User: The target is the predicted N-acetyltransferase YhbS from Pontibacter, possibly just one domain of it: MNITVRNAAPIDANAICSLSKQLGYEATVSETAARLKVLADSKTDAVFVAVSDDLVVGWVHAFYATRLESAAFVEIGGLVVDANIRGAGTGKLLVQNAIAWAQTHNVRNVRVRTNTLRLETHQFYQKIGFTQTKEQKVYDRRV

The starting design is a 65-residue minibinder: SLSDEELEELVEEIAKSLGESGEMTEEEVKAIWEEVKKKYSGDEAFEAFLARVLEVMRERAAAAQ

Predicted complex (target, then binder):
Amino acid sequence: MNITVRNAAPIDANAICSLSKQLGYEATVSETAARLKVLADSKTDAVFVAVSDDLVVGWVHAFYATRLESAAFVEIGGLVVDANIRGAGTGKLLVQNAIAWAQTHNVRNVRVRTNTLRLETHQFYQKIGFTQTKEQKVYDRRV
Amino acid sequence: SLSDEELEELVEEIAKSLGESGEMTEEEVKAIWEEVKKKYSGDEAFEAFLARVLEVMRERAAAAQ
Repeated sequence: MNITVRNAAPIDANAICSLSKQLGYEATVSETAARLKVLADSKTDAVFVAVSDDLVVGWVHAFYATRLESAAFVEIGGLVVDANIRGAGTGKLLVQNAIAWAQTHNVRNVRVRTNTLRLETHQFYQKIGFTQTKEQKVYDRRV
Repeated sequence: SLSDEELEELVEEIAKSLGESGEMTEEEVKAIWEEVKKKYSGDEAFEAFLARVLEVMRERAAAAQ
């Protein structure tokens, strides 16, 4: 199986939307395409897709995070791989591309936040070299 | 959900991008959009549009081999 990675584009919106729905995200295809355009124009975001046999089988979103109290880091904001192609190293390849992107910005800290209940996701990140450092509570307020 | 105007702008940008890359002409991409709007509206039209554009690109890639 040959998997390649490239920058995502709005033309990828059908596939990205379909993949995102596998994890319960609810965006329309047009909303996804519009978000892809915004992210493609951003100098602080990168979105990559993994392609196998001309089909998009995964995506990763990474963003550059500036902090007042500490050095900047890159965060993986989302990572989705098609459930039907697990075990092919697609997730690792996508994360490697996000790390390479972080390095072009002279950033060595790459961070991910994931739901504590997703045990397979925790095992994946640990296997590819991430170390758990903390757990957080997330609070929202609508304004 | 995007308004009809927002969808038109998005299609225009996709058509320009594909025209610049040489993968499809801007005119071809816009023609696909006008055809799908005969059957669909809103998000359904946009989904049909992208599916058809990708189909054309794949057909051309296969023919070039």

How does it sit on the target?

Expert: Mainly through its first and third helices. In helix 1, Leu10 lies against target Ala33 and Ala34, Glu13 against target Lys37, and Ile14 against target Pro10. In helix 3, Asp43 hydrogen-bonds to target Ser30, Phe46 covers target Val29, Ser30 and Ala33, and Leu50, Val53 and Leu54 gather around target Ile11. The binder's N-terminal Ser1 and Leu2 meet the target around Glu31. All structures and outcomes here come from computational prediction, not from an assay.

User: What does Ser17→Glu do in the binder's helix 1?

Expert: Ser17 has no lasting contact with the target, and predicted affinity is essentially unchanged. Glu17 forms a salt bridge with target Lys37, but an exposed ion pair competes with water, which may explain the lack of gain. The starting design remains the running best.

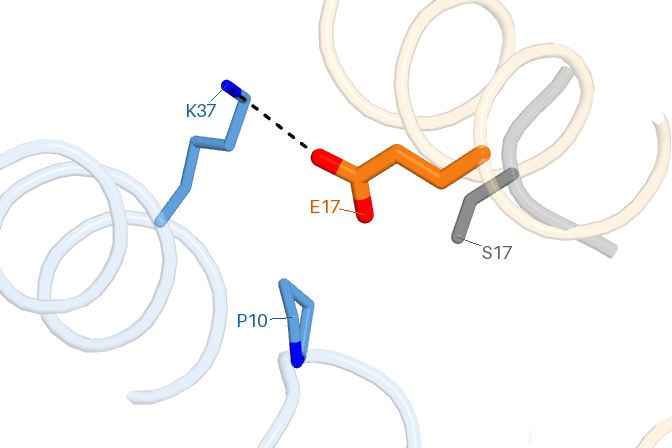
Ser17→Glu near target Pro10 and Lys37, with the old side chain in gray, the new one in orange and target residues in blue. Only one of the repeated predictions is pictured each time, with dashes for its possible hydrogen bonds; the discussion ignores those that don't recur across predictions.

User: What about Ile14→Met/Ile32→Val?

Expert: Ile14 touches target Pro10, while Ile32, in helix 2, has no stable target contact. This mutant is predicted to strengthen binding and becomes the running best. Met14 reaches target Ile11 as well as Pro10, and Val32 stays off the interface. A longer, flexible side chain plausibly fits this nonpolar patch better, though neither substitution is tested alone.

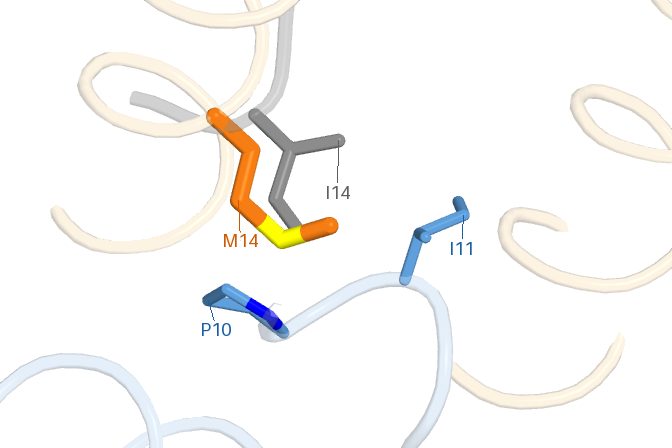
Ile14→Met beside target Pro10 and Ile11.

User: And Ser1→Asp/Asp43→Asn?

Expert: Ser1 makes a backbone hydrogen bond to target Glu31, and Asp43 bonds to target Ser30. The pair comes out far behind in the prediction, with no reliable placement of the binder, and is dropped. Asp1 might repel target Glu31, or neutral Asn43 might be a poorer partner for target Ser30; the effects cannot be separated.

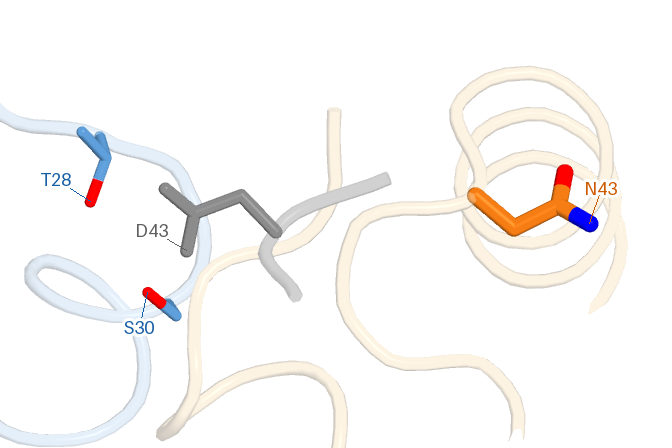
Asp43→Asn, overlaid on the earlier design's pose, with target Thr28 and Ser30.

User: How does Asp43→Glu fare?

Expert: It replaces the aspartate that bonds to target Ser30, and predicted affinity increases, making this the running best. Glu43 rests against that serine and hydrogen-bonds to both its side chain and its backbone. Target Ser30 lies near the start of a helix, where free backbone NH groups suit a carboxylate, and the extra methylene probably brings the acid within reach.

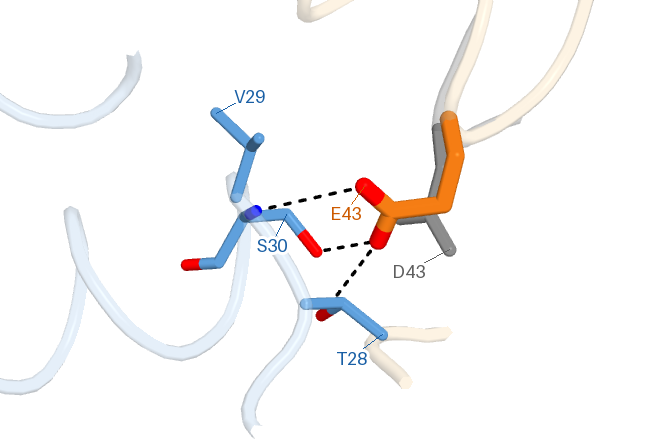
Asp43→Glu with target Thr28, Val29 and Ser30.

User: What happens with Glu43→Phe?

Expert: Glu43 holds target Ser30 by side chain and backbone. The substitution is predicted to be severely damaging, and Glu43 stays. No dependable binding arrangement emerges, presumably because a phenyl ring brings bulk to a polar site without replacing the hydrogen bonds.

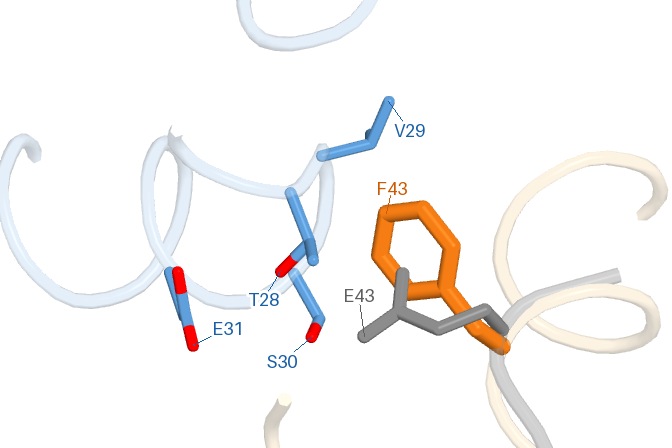
Glu43→Phe, overlaid on the earlier design's pose, with target Thr28, Val29, Ser30 and Glu31.

User: And Glu43→Met?

Expert: The same bonds to target Ser30 are at stake. Predicted affinity decreases sharply, the binder's position is again uncertain, and the mutant is discarded. Methionine is close to glutamate in length and flexibility, so the missing carboxylate is a likelier explanation than bulk.

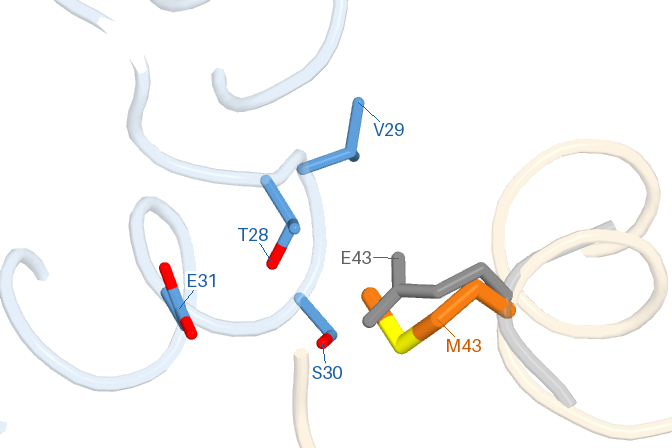
Glu43→Met, overlaid on the earlier design's pose, with target Thr28, Val29, Ser30 and Glu31.

User: What does Ala51→Val do in helix 3?

Expert: Ala51 only grazes target Asn14. Valine is predicted to be tolerated, without displacing the running best. It too just brushes that asparagine, while binder Glu47 loses its backbone hydrogen bond to it. This looks like an edge position with little for a larger nonpolar group to bury.

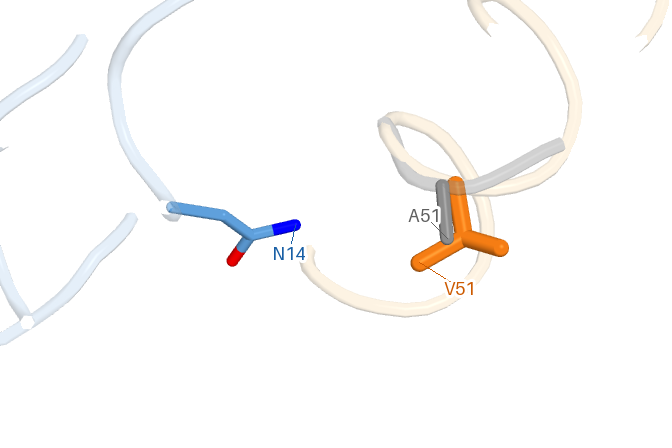
Ala51→Val beside target Asn14.

User: What about Arg58→Lys, further along that helix?

Expert: Arg58 hydrogen-bonds to the backbone of target Asp54. The mutant comes out about level in the prediction, so arginine stays. Lys58 makes only glancing contact there, and binder Leu2 slips off target Ala34, suggesting that neither interaction is essential.

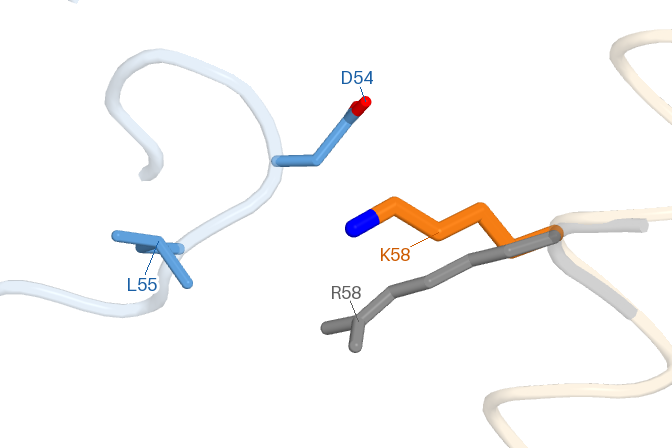
Arg58→Lys with target Asp54 and Leu55.

User: How about Phe46→Arg?

Expert: Phe46 lies over target Val29, Ser30 and Ala33. Arginine is predicted to weaken binding greatly and is not kept. The model finds no trustworthy pose, probably because a charged group is costly to bury against this mostly nonpolar surface.

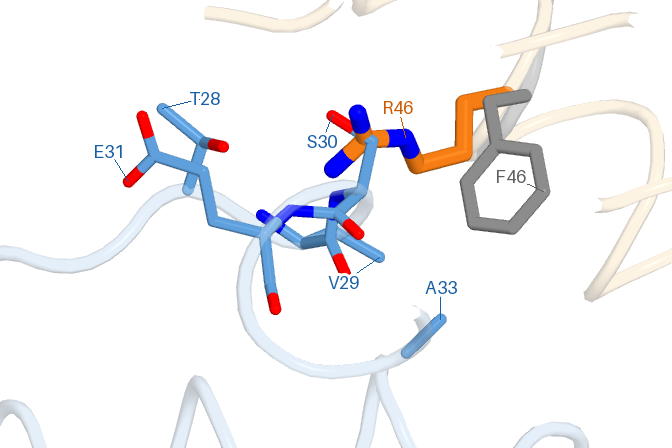
Phe46→Arg, overlaid on the earlier design's pose, with target Thr28, Val29, Ser30, Glu31 and Ala33.

User: And Glu47→Phe/Arg58→Lys?

Expert: Glu47 touches target Val29 and makes a backbone hydrogen bond to target Asn14; Arg58 bonds to the backbone of target Asp54. The combination is computed to be highly unfavorable, leaves the placement unresolved and is set aside. Since Lys58 alone changes little, Phe47 is the likely cause. Its ring may crowd the interface, but there are no reliable contacts to confirm that.

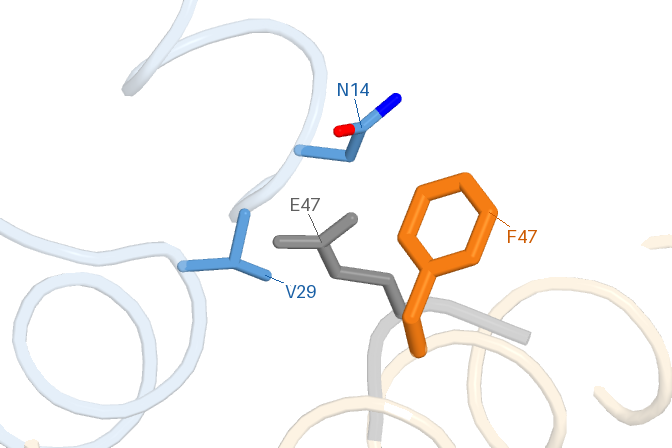
Glu47→Phe with target Asn14 and Val29.

User: What comes of Leu10→Ile/Ala51→Gly?

Expert: Leu10 sits against target Ala33 and Ala34, and Ala51 skims target Asn14. This mutant comes out behind in the prediction, so the running best stands. Ile10 keeps only target Ala34, which binder Leu2 loses, and Gly51 remains marginal. The β-branched isoleucine may fit less well, and glycine may loosen helix 3; either could contribute.

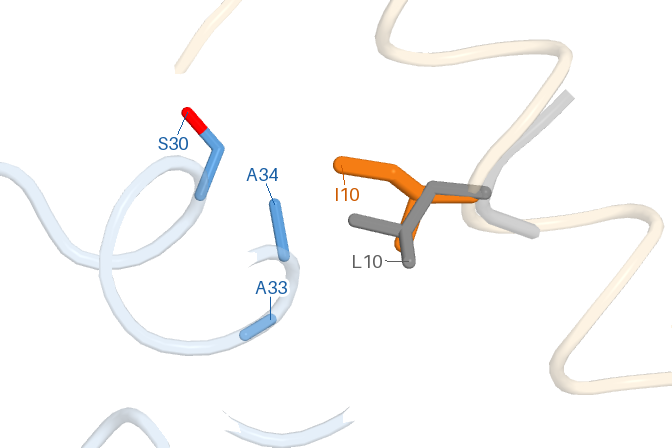
Leu10→Ile with target Ser30, Ala33 and Ala34.

User: What about Ala51→Ser?

Expert: Alanine has just that faint contact with target Asn14. Predicted affinity hardly moves, and Ala51 is retained. Ser51 does hydrogen-bond to the asparagine, but at this edge the bond probably just replaces one with water.

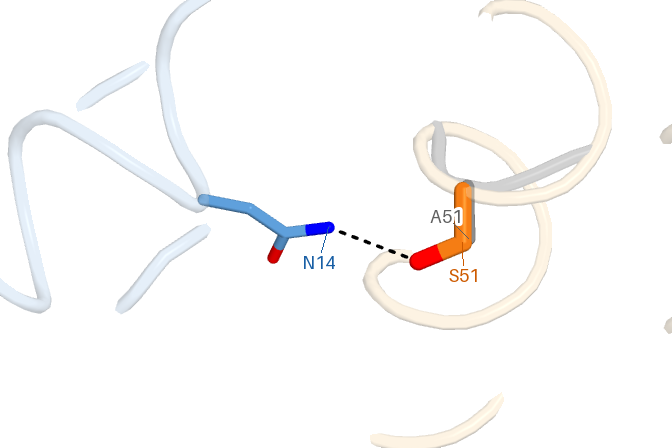
Ala51→Ser beside target Asn14.

User: What does Glu13→Tyr do?

Expert: Glu13 rests against target Lys37. Tyrosine is predicted to be advantageous, and this mutant becomes the running best. Tyr13 keeps that contact and adds a hydrogen bond to target Asp41. Binder Leu10 now reaches target Lys37 too, while binder Glu47 and Leu50 let go of target Asn14. The ring likely suits the lysine's hydrocarbon stem, and the hydroxyl can donate to an aspartate that glutamate would repel.

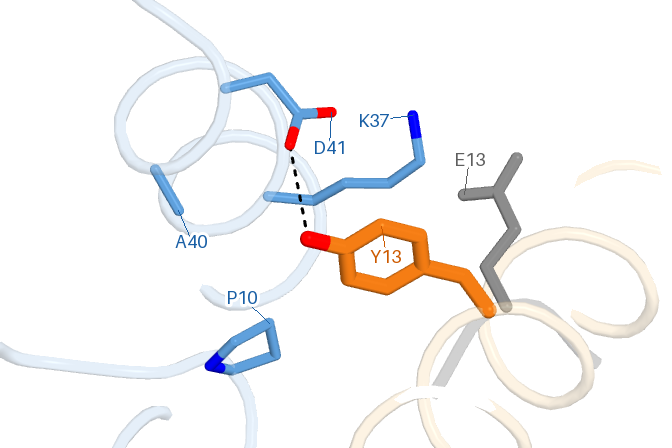
Glu13→Tyr with target Pro10, Lys37, Ala40 and Asp41.

User: And Val53→Tyr/Leu54→Ile?

Expert: Both original residues touch target Ile11. Together the substitutions are predicted to weaken binding, and neither is carried forward. Tyr53 still meets that isoleucine, but Ile54 no longer holds any target contact. Thinner coverage of target Ile11 is a plausible reason, though the tyrosine's bulk may also matter.

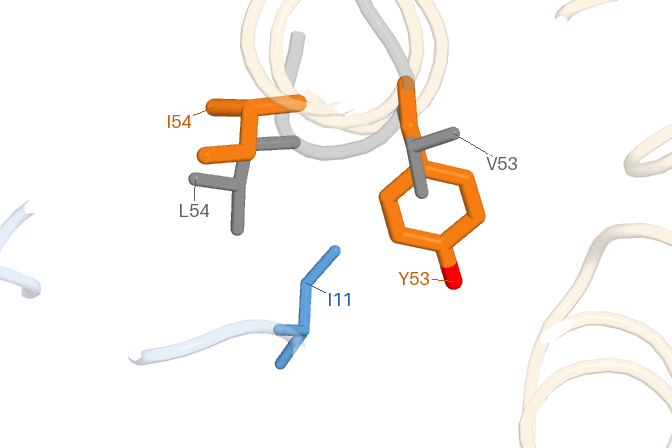
Val53→Tyr/Leu54→Ile around target Ile11.

User: How does Tyr13→Asp/Phe46→Met fare?

Expert: Tyr13 engages target Lys37 and Asp41, while Phe46 covers target Val29, Ser30 and Ala33. Predicted affinity decreases, so both aromatic residues stay. Asp13 keeps only target Lys37, and Met46 only target Ser30. Binder Leu2, Leu10 and Met14 also lose contacts. New ones, from binder Glu43 to target Thr28 and from binder Glu47 and Leu50 to target Asn14, apparently fail to compensate. The cost cannot be assigned to one substitution.

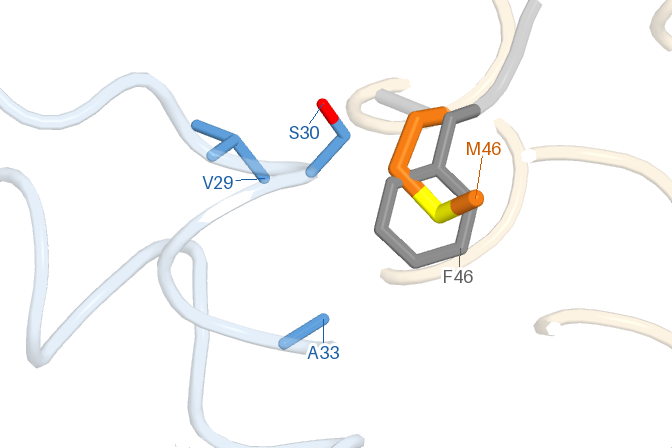
Phe46→Met with target Val29, Ser30 and Ala33.

User: What about Met14→Phe?

Expert: Met14 lies against target Pro10 and Ile11. Phenylalanine is computed to be strongly unfavorable, and methionine stays. Phe14 keeps both contacts and adds target Ala33, but its neighbors rearrange. Binder Tyr13 gains target Pro10 and loses its bond to target Asp41, binder Leu10 trades target Lys37 for Ser30, binder Leu2 leaves target Ala34, and binder Leu50 regains target Asn14. The rigid ring may push helix 1 out of position, although the contacts alone do not explain so large a drop.

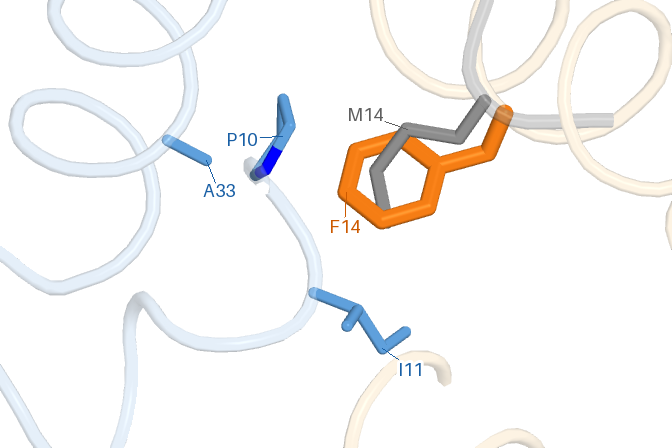
Met14→Phe with target Pro10, Ile11 and Ala33.

User: Which design is best overall?

Expert: The one carrying Glu13→Tyr/Ile14→Met/Ile32→Val/Asp43→Glu. It comes out far ahead of the start in the prediction, with a confidently modelled interface in which Glu43 also bonds to the backbone of target Val29.

Its sequence is: SLSDEELEELVEYMAKSLGESGEMTEEEVKAVWEEVKKKYSGEEAFEAFLARVLEVMRERAAAAQ

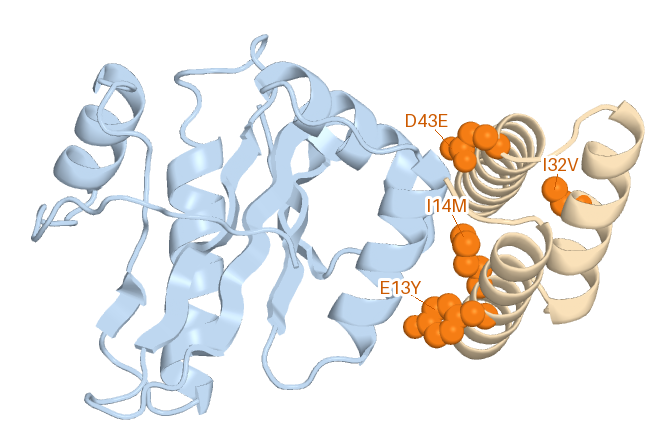
The whole final complex, with the target in pale blue, the binder in pale orange and the side chains that differ from the start as orange spheres.

User: So what does this target want from a binder?

Expert: The predictions favor a nonpolar center flanked by well-placed polar groups. Binder position 43 needs a carboxylate, preferably glutamate, for target Ser30 and the adjoining backbone. Position 13 does best with tyrosine, spanning target Lys37 and Asp41. Between them, the favored arrangement has Phe46 over target Val29 and Ala33, flexible Met14 on target Pro10 and Ile11, Leu10 on target Ala33 and Ala34, and the aliphatic Leu50, Val53 and Leu54 around target Ile11. The support for Leu10, Val53, Leu54 and Met14's advantage over isoleucine comes only from paired substitutions, and Leu50 is never varied.

The predictions disfavor nonpolar residues at binder position 43, arginine at 46, and phenylalanine at 14 and probably 47. Added polar contacts at binder positions 17 and 51 bring no clear computed gain, and lysine serves about as well as arginine at 58.